Nanobody design against a Lewinellaceae methyltransferase

A lone tryptophan, set in a helix, is the most distinctive residue at this site on a methyltransferase from Lewinellaceae. The rest of the site combines a proline-rich loop, a second loop and helical surface with both greasy and polar side chains. The binder is a nanobody, numbered sequentially along its chain. All structures here are computer models, and every effect on binding is predicted from their interfaces, not measured.

Target sequence: MLNATLPPPPPHYNRLATLCVVNGFTMPSALPEGQLLRTLVASKPGGNILELGTGMGLSLAWMVDGLRGGASILSLDNDTQLVDIVSAEIQNPDVTILTVDGDAWIQQYDGPKFDLIFADTWPGKYRFLEETIDLLAPGGLYVADDMNEQANWPEGHAEKAAKLIETLIDHPKLDCTYLDWSTGVILGTRL

Starting nanobody: QVQLVQSGGGLVQAGGSLRLSCAASVRLDDLLLIGWYRQAPGKQRELVADILADGFTLYADSGKGRFTISRDNAKNTVYLQMNRLKPEDTAVYYCHAVVWYDLNNRAWGQGTQVTVSS

Predicted structure:
Amino acid sequence: MLNATLPPPPPHYNRLATLCVVNGFTMPSALPEGQLLRTLVASKPGGNILELGTGMGLSLAWMVDGLRGGASILSLDNDTQLVDIVSAEIQNPDVTILTVDGDAWIQQYDGPKFDLIFADTWPGKYRFLEETIDLLAPGGLYVADDMNEQANWPEGHAEKAAKLIETLIDHPKLDCTYLDWSTGVILGTRL
Amino acid sequence: QVQLVQSGGGLVQAGGSLRLSCAASVRLDDLLLIGWYRQAPGKQRELVADILADGFTLYADSGKGRFTISRDNAKNTVYLQMNRLKPEDTAVYYCHAVVWYDLNNRAWGQGTQVTVSS
Repeated sequence: MLNATLPPPPPHYNRLATLCVVNGFTMPSALPEGQLLRTLVASKPGGNILELGTGMGLSLAWMVDGLRGGASILSLDNDTQLVDIVSAEIQNPDVTILTVDGDAWIQQYDGPKFDLIFADTWPGKYRFLEETIDLLAPGGLYVADDMNEQANWPEGHAEKAAKLIETLIDHPKLDCTYLDWSTGVILGTRL
Repeated sequence: QVQLVQSGGGLVQAGGSLRLSCAASVRLDDLLLIGWYRQAPGKQRELVADILADGFTLYADSGKGRFTISRDNAKNTVYLQMNRLKPEDTAVYYCHAVVWYDLNNRAWGQGTQVTVSS
């Protein structure tokens, strides 16, 4: 990945990133993955987008920059403080940010299917994966990052990530590609 | 990786002034923030001043009203003007920066001694 031609950050990104640094929040954010997410969202004009794990909204800022044709994003986190901060910064009528328990929400959701799901927390990746895949419309995209081993991972997590990759690659409802790039990215299309 | 090269500092009498400089290896527009921490002997590093990407400045109370942070984008350099210096300002001053595209990798300068004698 070349850094010689850096894109500008999307709207809201620097403000949210500043809040991370000033308040000591250690929120992972990889530039190439943000750009990928923006591109993938742009491929879904008018689409329904789900983010599982708002965090400090850094990935969300990239995805908002990709919205086209009346597409909308629902972003979920279980941390009220983070949701309040991000909601104050990203005030967009096409973006809804909610404080919810991800496990419960995935199991109870009965609304319209999604055209893209970015799974950035344990709910939707390591828990309730099948239910999350079932929330995708045919042709919808499942996206997960942080799939490559990192030094700060707790013992045993690398094995869980490897098993998740294997499960997704072999999943009968998805056509998945594992990208050994950046933090490790899974990109799957609902069949 | 961002490299920060500091200059300035030295010995000054109480009431005097010094200007610290910090030259960055990247454009200042790529920095989320850049500024100074200081560390007196036996104490923890403490914030002195930051200048953010949008030009907003943050000052710790200890130097507020006496210290001014500014930048020169053409030289990729930030300055800390320290006026009315007190012996309590004696410390090693460290420039620090964070690029917007790598939040977990804070860069530090080599450190500059400031000594204020009474």

At the start, binder Trp100 in CDR3 lies against the target's Trp62, Pro9, Tyr13 and Leu31, with a backbone hydrogen bond to Tyr13. Binder Tyr101 meets target Leu6 and Leu31. Binder Leu32 and Leu33 (CDR1), Leu52 (CDR2), and Val98 and Leu103 (CDR3) cover the helix carrying target Asn14, Ala17, Thr18 and Val21. All replacements below are in the binder, and each design is built from and compared with the best design so far.

The first design changes Asp30 to Val, Leu33 to Ile and Ala53 to Trp, and predicted binding is much stronger. In CDR2, Ala53 only grazes target Asn14, whereas the broad indole ring rests against both Asn14 and Arg15. That added surface is the likeliest source of the gain, though it is not tested alone. Ile33 keeps the contact with target Val21, and position 30 stays at the fringe of target Leu6. All three replacements carry forward.

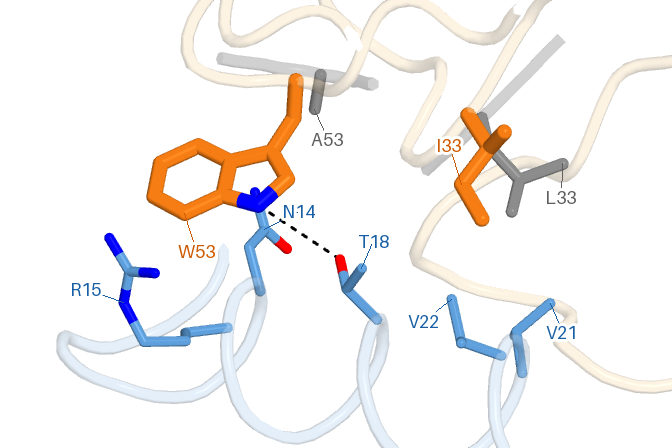
Ala53 to Trp and Leu33 to Ile near target Asn14, Arg15 and Val21, with old side chains gray, new ones orange and target residues blue. The close-ups each come from a single predicted structure, whose polar contacts are dashed; some don't hold up in repeat predictions, and the text doesn't count them.

With Leu52 to Phe, Val98 to Leu and Leu103 to Gln, the predicted effect is negative. Gln103 hydrogen-bonds to target Tyr13 but gives up leucine's contacts with Ala17, Val21 and Pro28, probably a poor trade on a nonpolar patch. Phe52 adds target Val22, while Leu98 loosens on Val21 and binder Leu32 loses target Thr18.

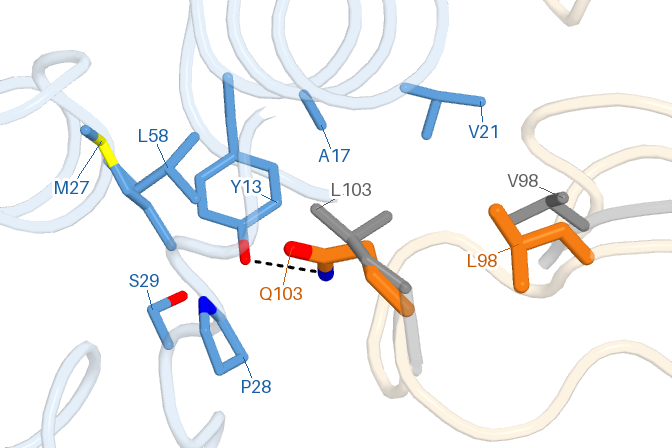
Leu103 to Gln and Val98 to Leu beside target Tyr13, Ala17, Val21 and Pro28.

Combining Asp29 to Leu, Trp53 to Pro and Gly55 to Asp is predicted to impair binding. Proline touches target Asn14 and Thr18 but not Arg15, suggesting that its small ring cannot stand in for the indole. Binder Leu32 also loses target Thr18, and binder Trp100 loses target Pro8. Positions 29 and 55 have no lasting contact before or after.

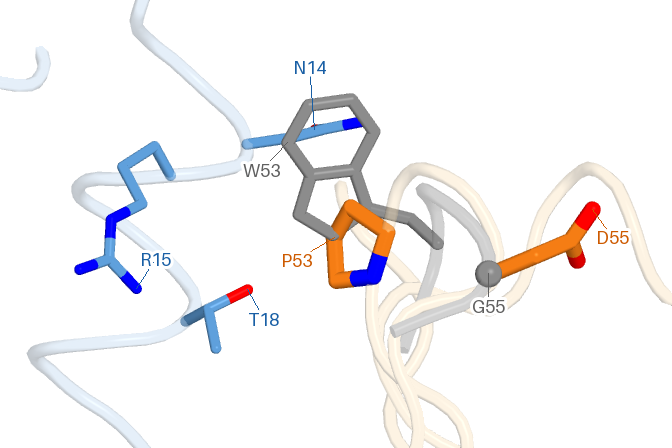
Trp53 to Pro and Gly55 to Asp, with target Asn14, Arg15 and Thr18.

Ile33 to Tyr, Tyr101 to Lys, Asn104 to Gly and Arg106 to Leu are together expected to reduce affinity sharply. The nanobody has no reliable placement, so its new contacts are unknown. Lysine may be ill suited to target Leu6 and Leu31, which the aromatic ring of Tyr101 covers.

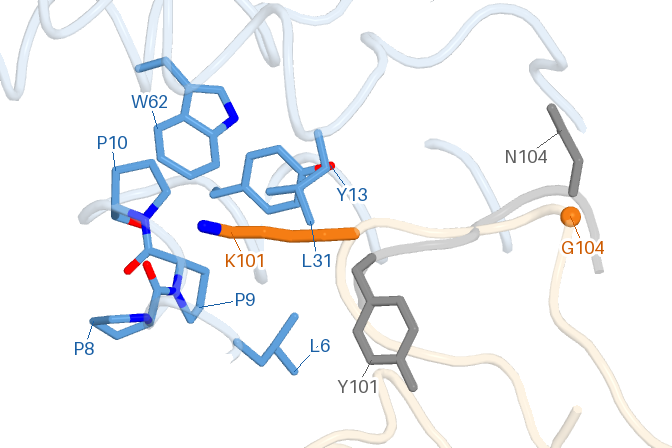
Tyr101 to Lys and Asn104 to Gly, laid onto the earlier design's pose near target Leu6, Leu31 and Trp62.

For Trp53 to Phe, Asp54 to Glu, Tyr101 to Met and Arg106 to Met, predicted binding is far weaker, and the modelled complex is uncertain. The changes at 53 and 101 stay nonpolar but shrink or remove rings that lie against the target, which may cost more than altering the peripheral positions 54 and 106.

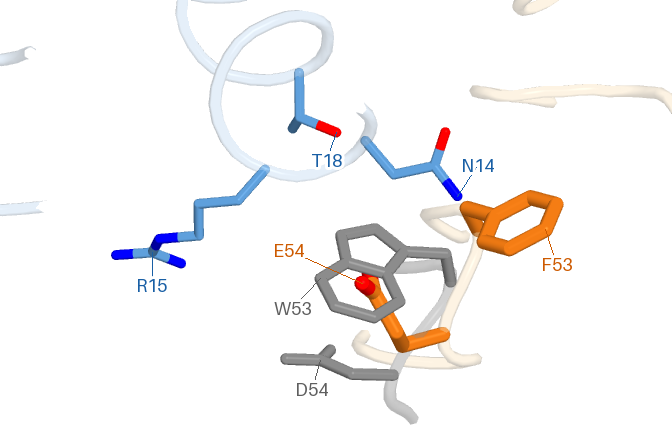
Trp53 to Phe and Asp54 to Glu beside target Asn14, Arg15 and Thr18.

Another design takes Leu32 to His, Leu52 to Glu, Trp53 to Met and Asp54 to Gly, with a strongly negative predicted effect. No trustworthy pose emerges. The original residues at 32, 52 and 53 together cover target Asn14, Arg15, Ala17 and Thr18, and polar groups in place of both leucines could be costly to bury there.

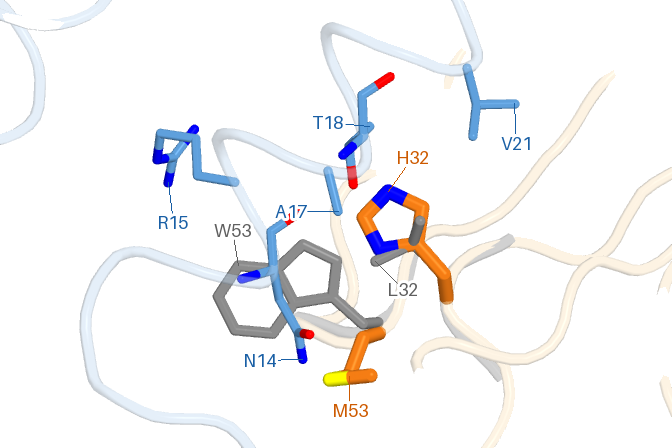
Leu32 to His and Trp53 to Met, laid onto the earlier design's pose along target Asn14, Arg15, Ala17 and Thr18.

Changing Ile33 to Val, Leu52 to Asn and Leu103 to Ile is predicted to impair binding greatly. The shorter Val33 lets go of target Val21, and polar Asn52 lets go of target Thr18. Ile103 keeps target Val21 and finds Cys20, but loses Ala17 and Pro28. Thinner coverage of the helix plausibly explains the drop.

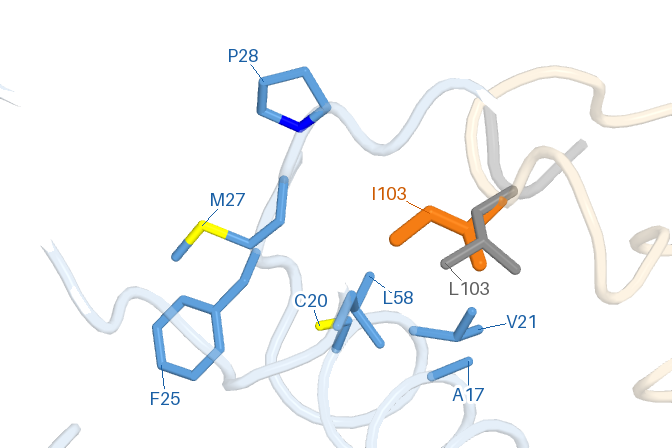
Leu103 to Ile among target Ala17, Cys20, Val21 and Pro28.

After Leu32 to Thr, Trp53 to Tyr and Arg106 to Tyr, predicted binding is much weaker, with no dependable pose to inspect. Threonine offers less nonpolar surface to target Asn14, Ala17 and Thr18, and tyrosine may not match tryptophan's span across Asn14 and Arg15.

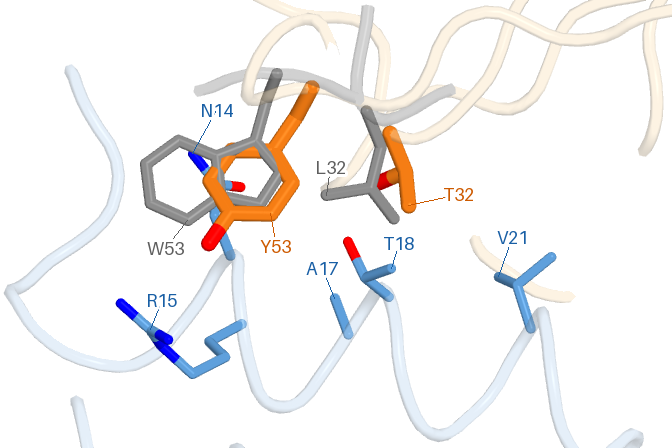
Trp53 to Tyr and Leu32 to Thr near target Asn14, Arg15, Ala17 and Thr18.

The set of Val30 to Ile, Phe56 to Leu, Val98 to Leu and Leu103 to Phe is expected to enhance affinity. Phe103 keeps target Ala17 and Val21 and exchanges Pro28 for Cys20 and Leu58, so the larger ring seems to fill this hydrophobic patch better. The longer Ile30 now rests properly on target Leu6. Leu98 keeps target Val21, and position 56 stays clear of the target. Binder Asn104 gains a hydrogen bond to the backbone of target Met27, while binder Leu32 loses target Thr18. The four replacements share the credit, and this becomes the best design so far.

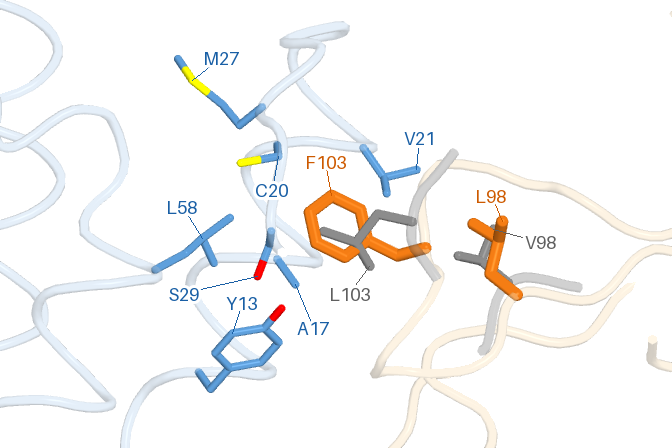
Leu103 to Phe and Val98 to Leu among target Ala17, Cys20, Val21 and Leu58.

The predicted effect of Leu32 to Met, Ile33 to Trp, Phe103 to Val and Arg106 to Tyr is strongly negative. The binding position is unresolved. Valine is probably too short to reach from target Ala17 to Leu58 as Phe103 does, and tryptophan may crowd position 33 beside target Val21.

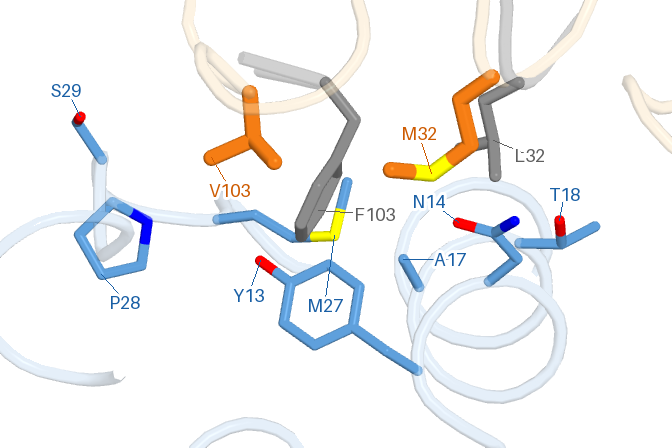
Phe103 to Val and Leu32 to Met, with target Tyr13, Asn14, Ala17 and Met27.

Introducing Ile30 to Met, Ile33 to Asn, Leu52 to Thr and Asn104 to Asp is expected to reduce affinity greatly, and the models give no clear pose. Aspartate lacks the side-chain donor with which Asn104 may bond to the backbone of target Met27. Positions 33 and 52, lightly touching target Val21 and Thr18, also turn polar.

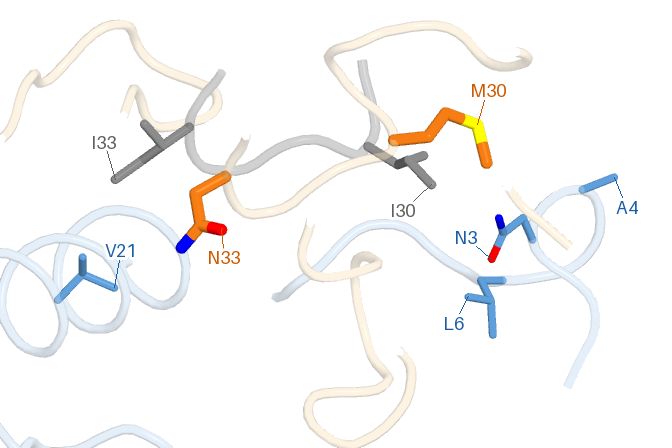
Ile30 to Met and Ile33 to Asn near target Leu6 and Val21.

With Ile33 to Leu, Trp53 to Pro, Leu98 to Val and Phe103 to Leu, predicted binding is far weaker. Pro53 holds none of tryptophan's contacts with target Asn14, Arg15 and Thr18, and Leu103 retains only target Ala17. Leu33 and Val98 both meet target Val21, and binder Trp100 regains its backbone bond to target Tyr13, but these apparently cannot make up for two missing rings.

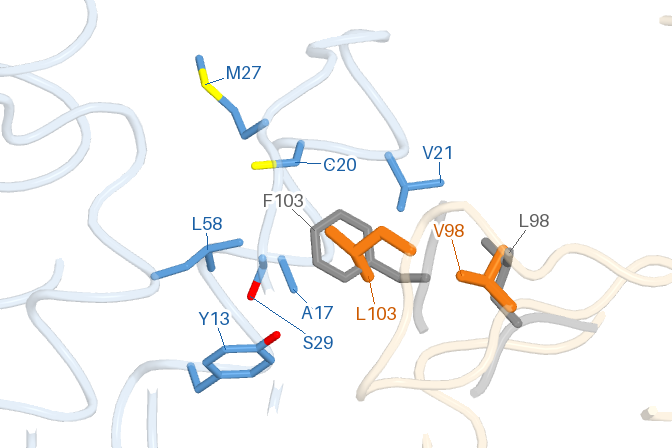
Phe103 to Leu and Leu98 to Val beside target Ala17, Cys20, Val21 and Leu58.

A design with Ile33 to Leu, Trp53 to Ala, Val99 to Thr and Phe103 to Leu is predicted to impair binding severely. Ala53 merely brushes target Asn14, Leu103 again keeps only target Ala17, and binder Asn104 loses its bond to target Met27. Leu33 sits closer to target Val21, and position 99 stays off the interface, so the loss again points to positions 53 and 103.

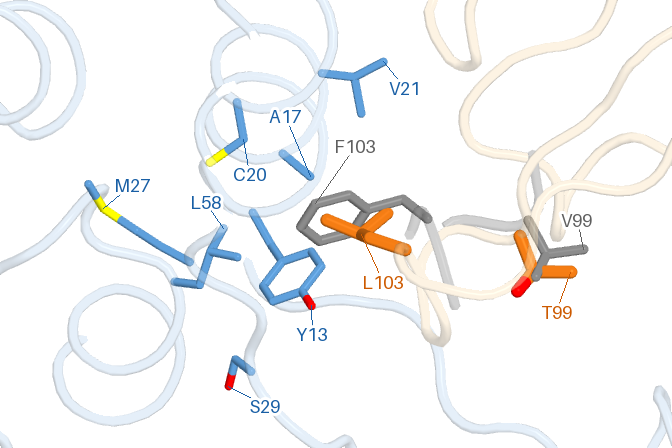
Phe103 to Leu and Val99 to Thr, with target Ala17, Cys20, Val21 and Leu58.

Ile30 to Leu, Leu32 to Val, Trp100 to Tyr and Tyr101 to Ile have a large negative predicted effect. The nanobody shifts. Tyr100 keeps most of tryptophan's partners but loses target Pro8 and hydrogen-bonds to the backbone of Pro7. Ile101 moves from target Leu6 and Leu31 to Ala17 and Leu58, making backbone bonds to Tyr13 and Ser29. Meanwhile Leu30 leaves target Leu6, Val32 loses target Asn14, binder Leu98 loses target Val21, and binder Phe103 loses target Ala17 and Cys20. The new hydrogen bonds seem not to repay the lost packing.

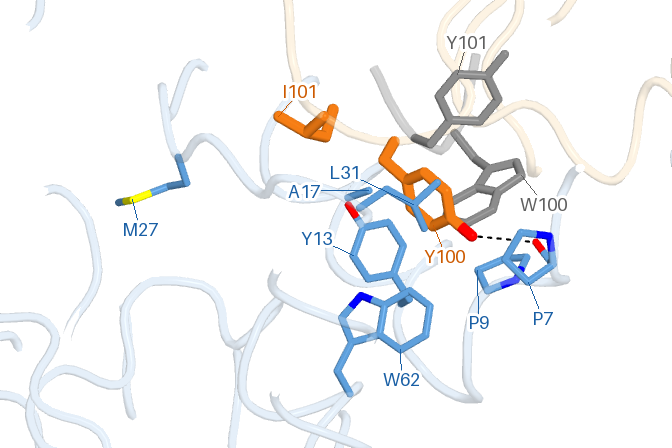
Trp100 to Tyr and Tyr101 to Ile near target Pro7, Pro9, Tyr13, Leu31 and Trp62.

For Leu32 to Tyr, Ile33 to Phe and Tyr101 to Asp, predicted binding is much weaker, and the placement is unreliable. Two added rings may crowd the target helix, while aspartate would bring a charge to target Leu6 and Leu31.

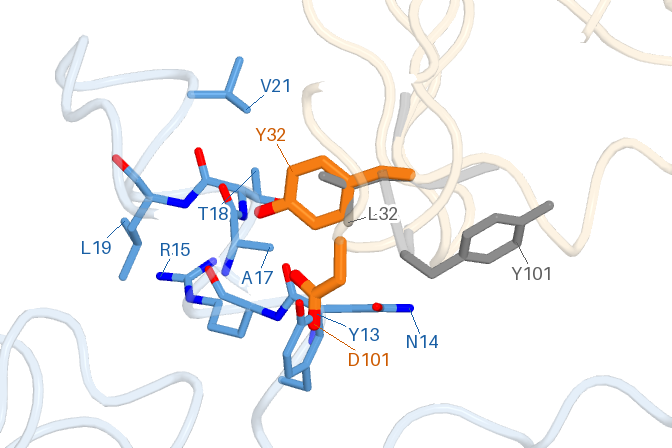
Leu32 to Tyr and Tyr101 to Asp, laid onto the earlier design's pose near target Tyr13, Asn14 and Ala17.

Making Ile33 to Val, Trp53 to Phe, Trp100 to Met and Phe103 to Ala is expected to reduce affinity steeply. No credible pose is found. All four side chains shrink, probably stripping cover from the target helix and from the cluster around target Trp62 at once.

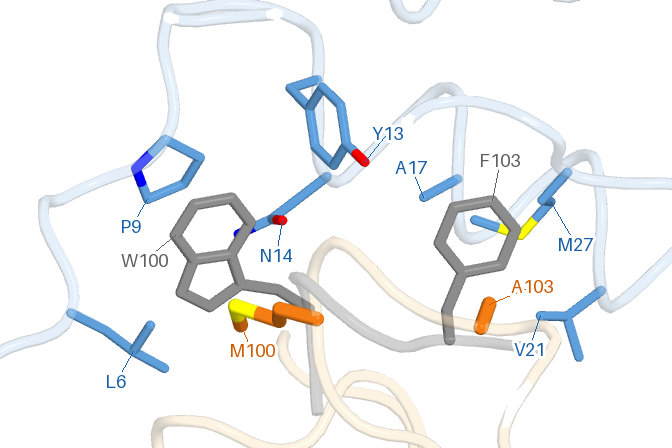
Trp100 to Met and Phe103 to Ala, with target Pro9, Tyr13, Ala17 and Val21.

The best design overall carries Asp30 to Ile, Leu33 to Ile, Ala53 to Trp, Phe56 to Leu, Val98 to Leu and Leu103 to Phe. Its predicted binding is much stronger than that of the starting nanobody, and its interface is modelled with confidence.

Final nanobody: QVQLVQSGGGLVQAGGSLRLSCAASVRLDILLIIGWYRQAPGKQRELVADILWDGLTLYADSGKGRFTISRDNAKNTVYLQMNRLKPEDTAVYYCHALVWYDFNNRAWGQGTQVTVSS

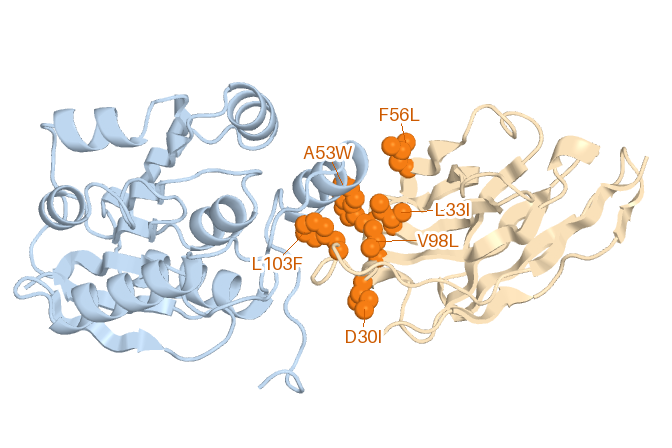
The whole final complex, with the target pale blue, the binder pale orange and side chains that differ from the start as orange spheres.

The predictions favor four aromatic side chains on the binder: Trp53 across target Asn14, Arg15 and Thr18; Trp100 among target Pro8, Pro9, Tyr13, Leu31 and Trp62; Tyr101 on target Leu6 and Leu31; and Phe103 against target Ala17, Cys20, Val21 and Leu58. Around them they favor medium aliphatic residues, with Ile30 on target Leu6, Leu32 on target Asn14 and Ala17, and Leu98 on target Val21. Binder Asn104 adds a hydrogen bond to the backbone of target Met27.

Since replacements always come in groups, single-position preferences remain inferences. The predictions argue against shrinking any of the four aromatics, putting rings at 32 or 33, placing polar or charged residues at 32, 33, 52, 101 or 103, and trading nonpolar packing for extra hydrogen bonds.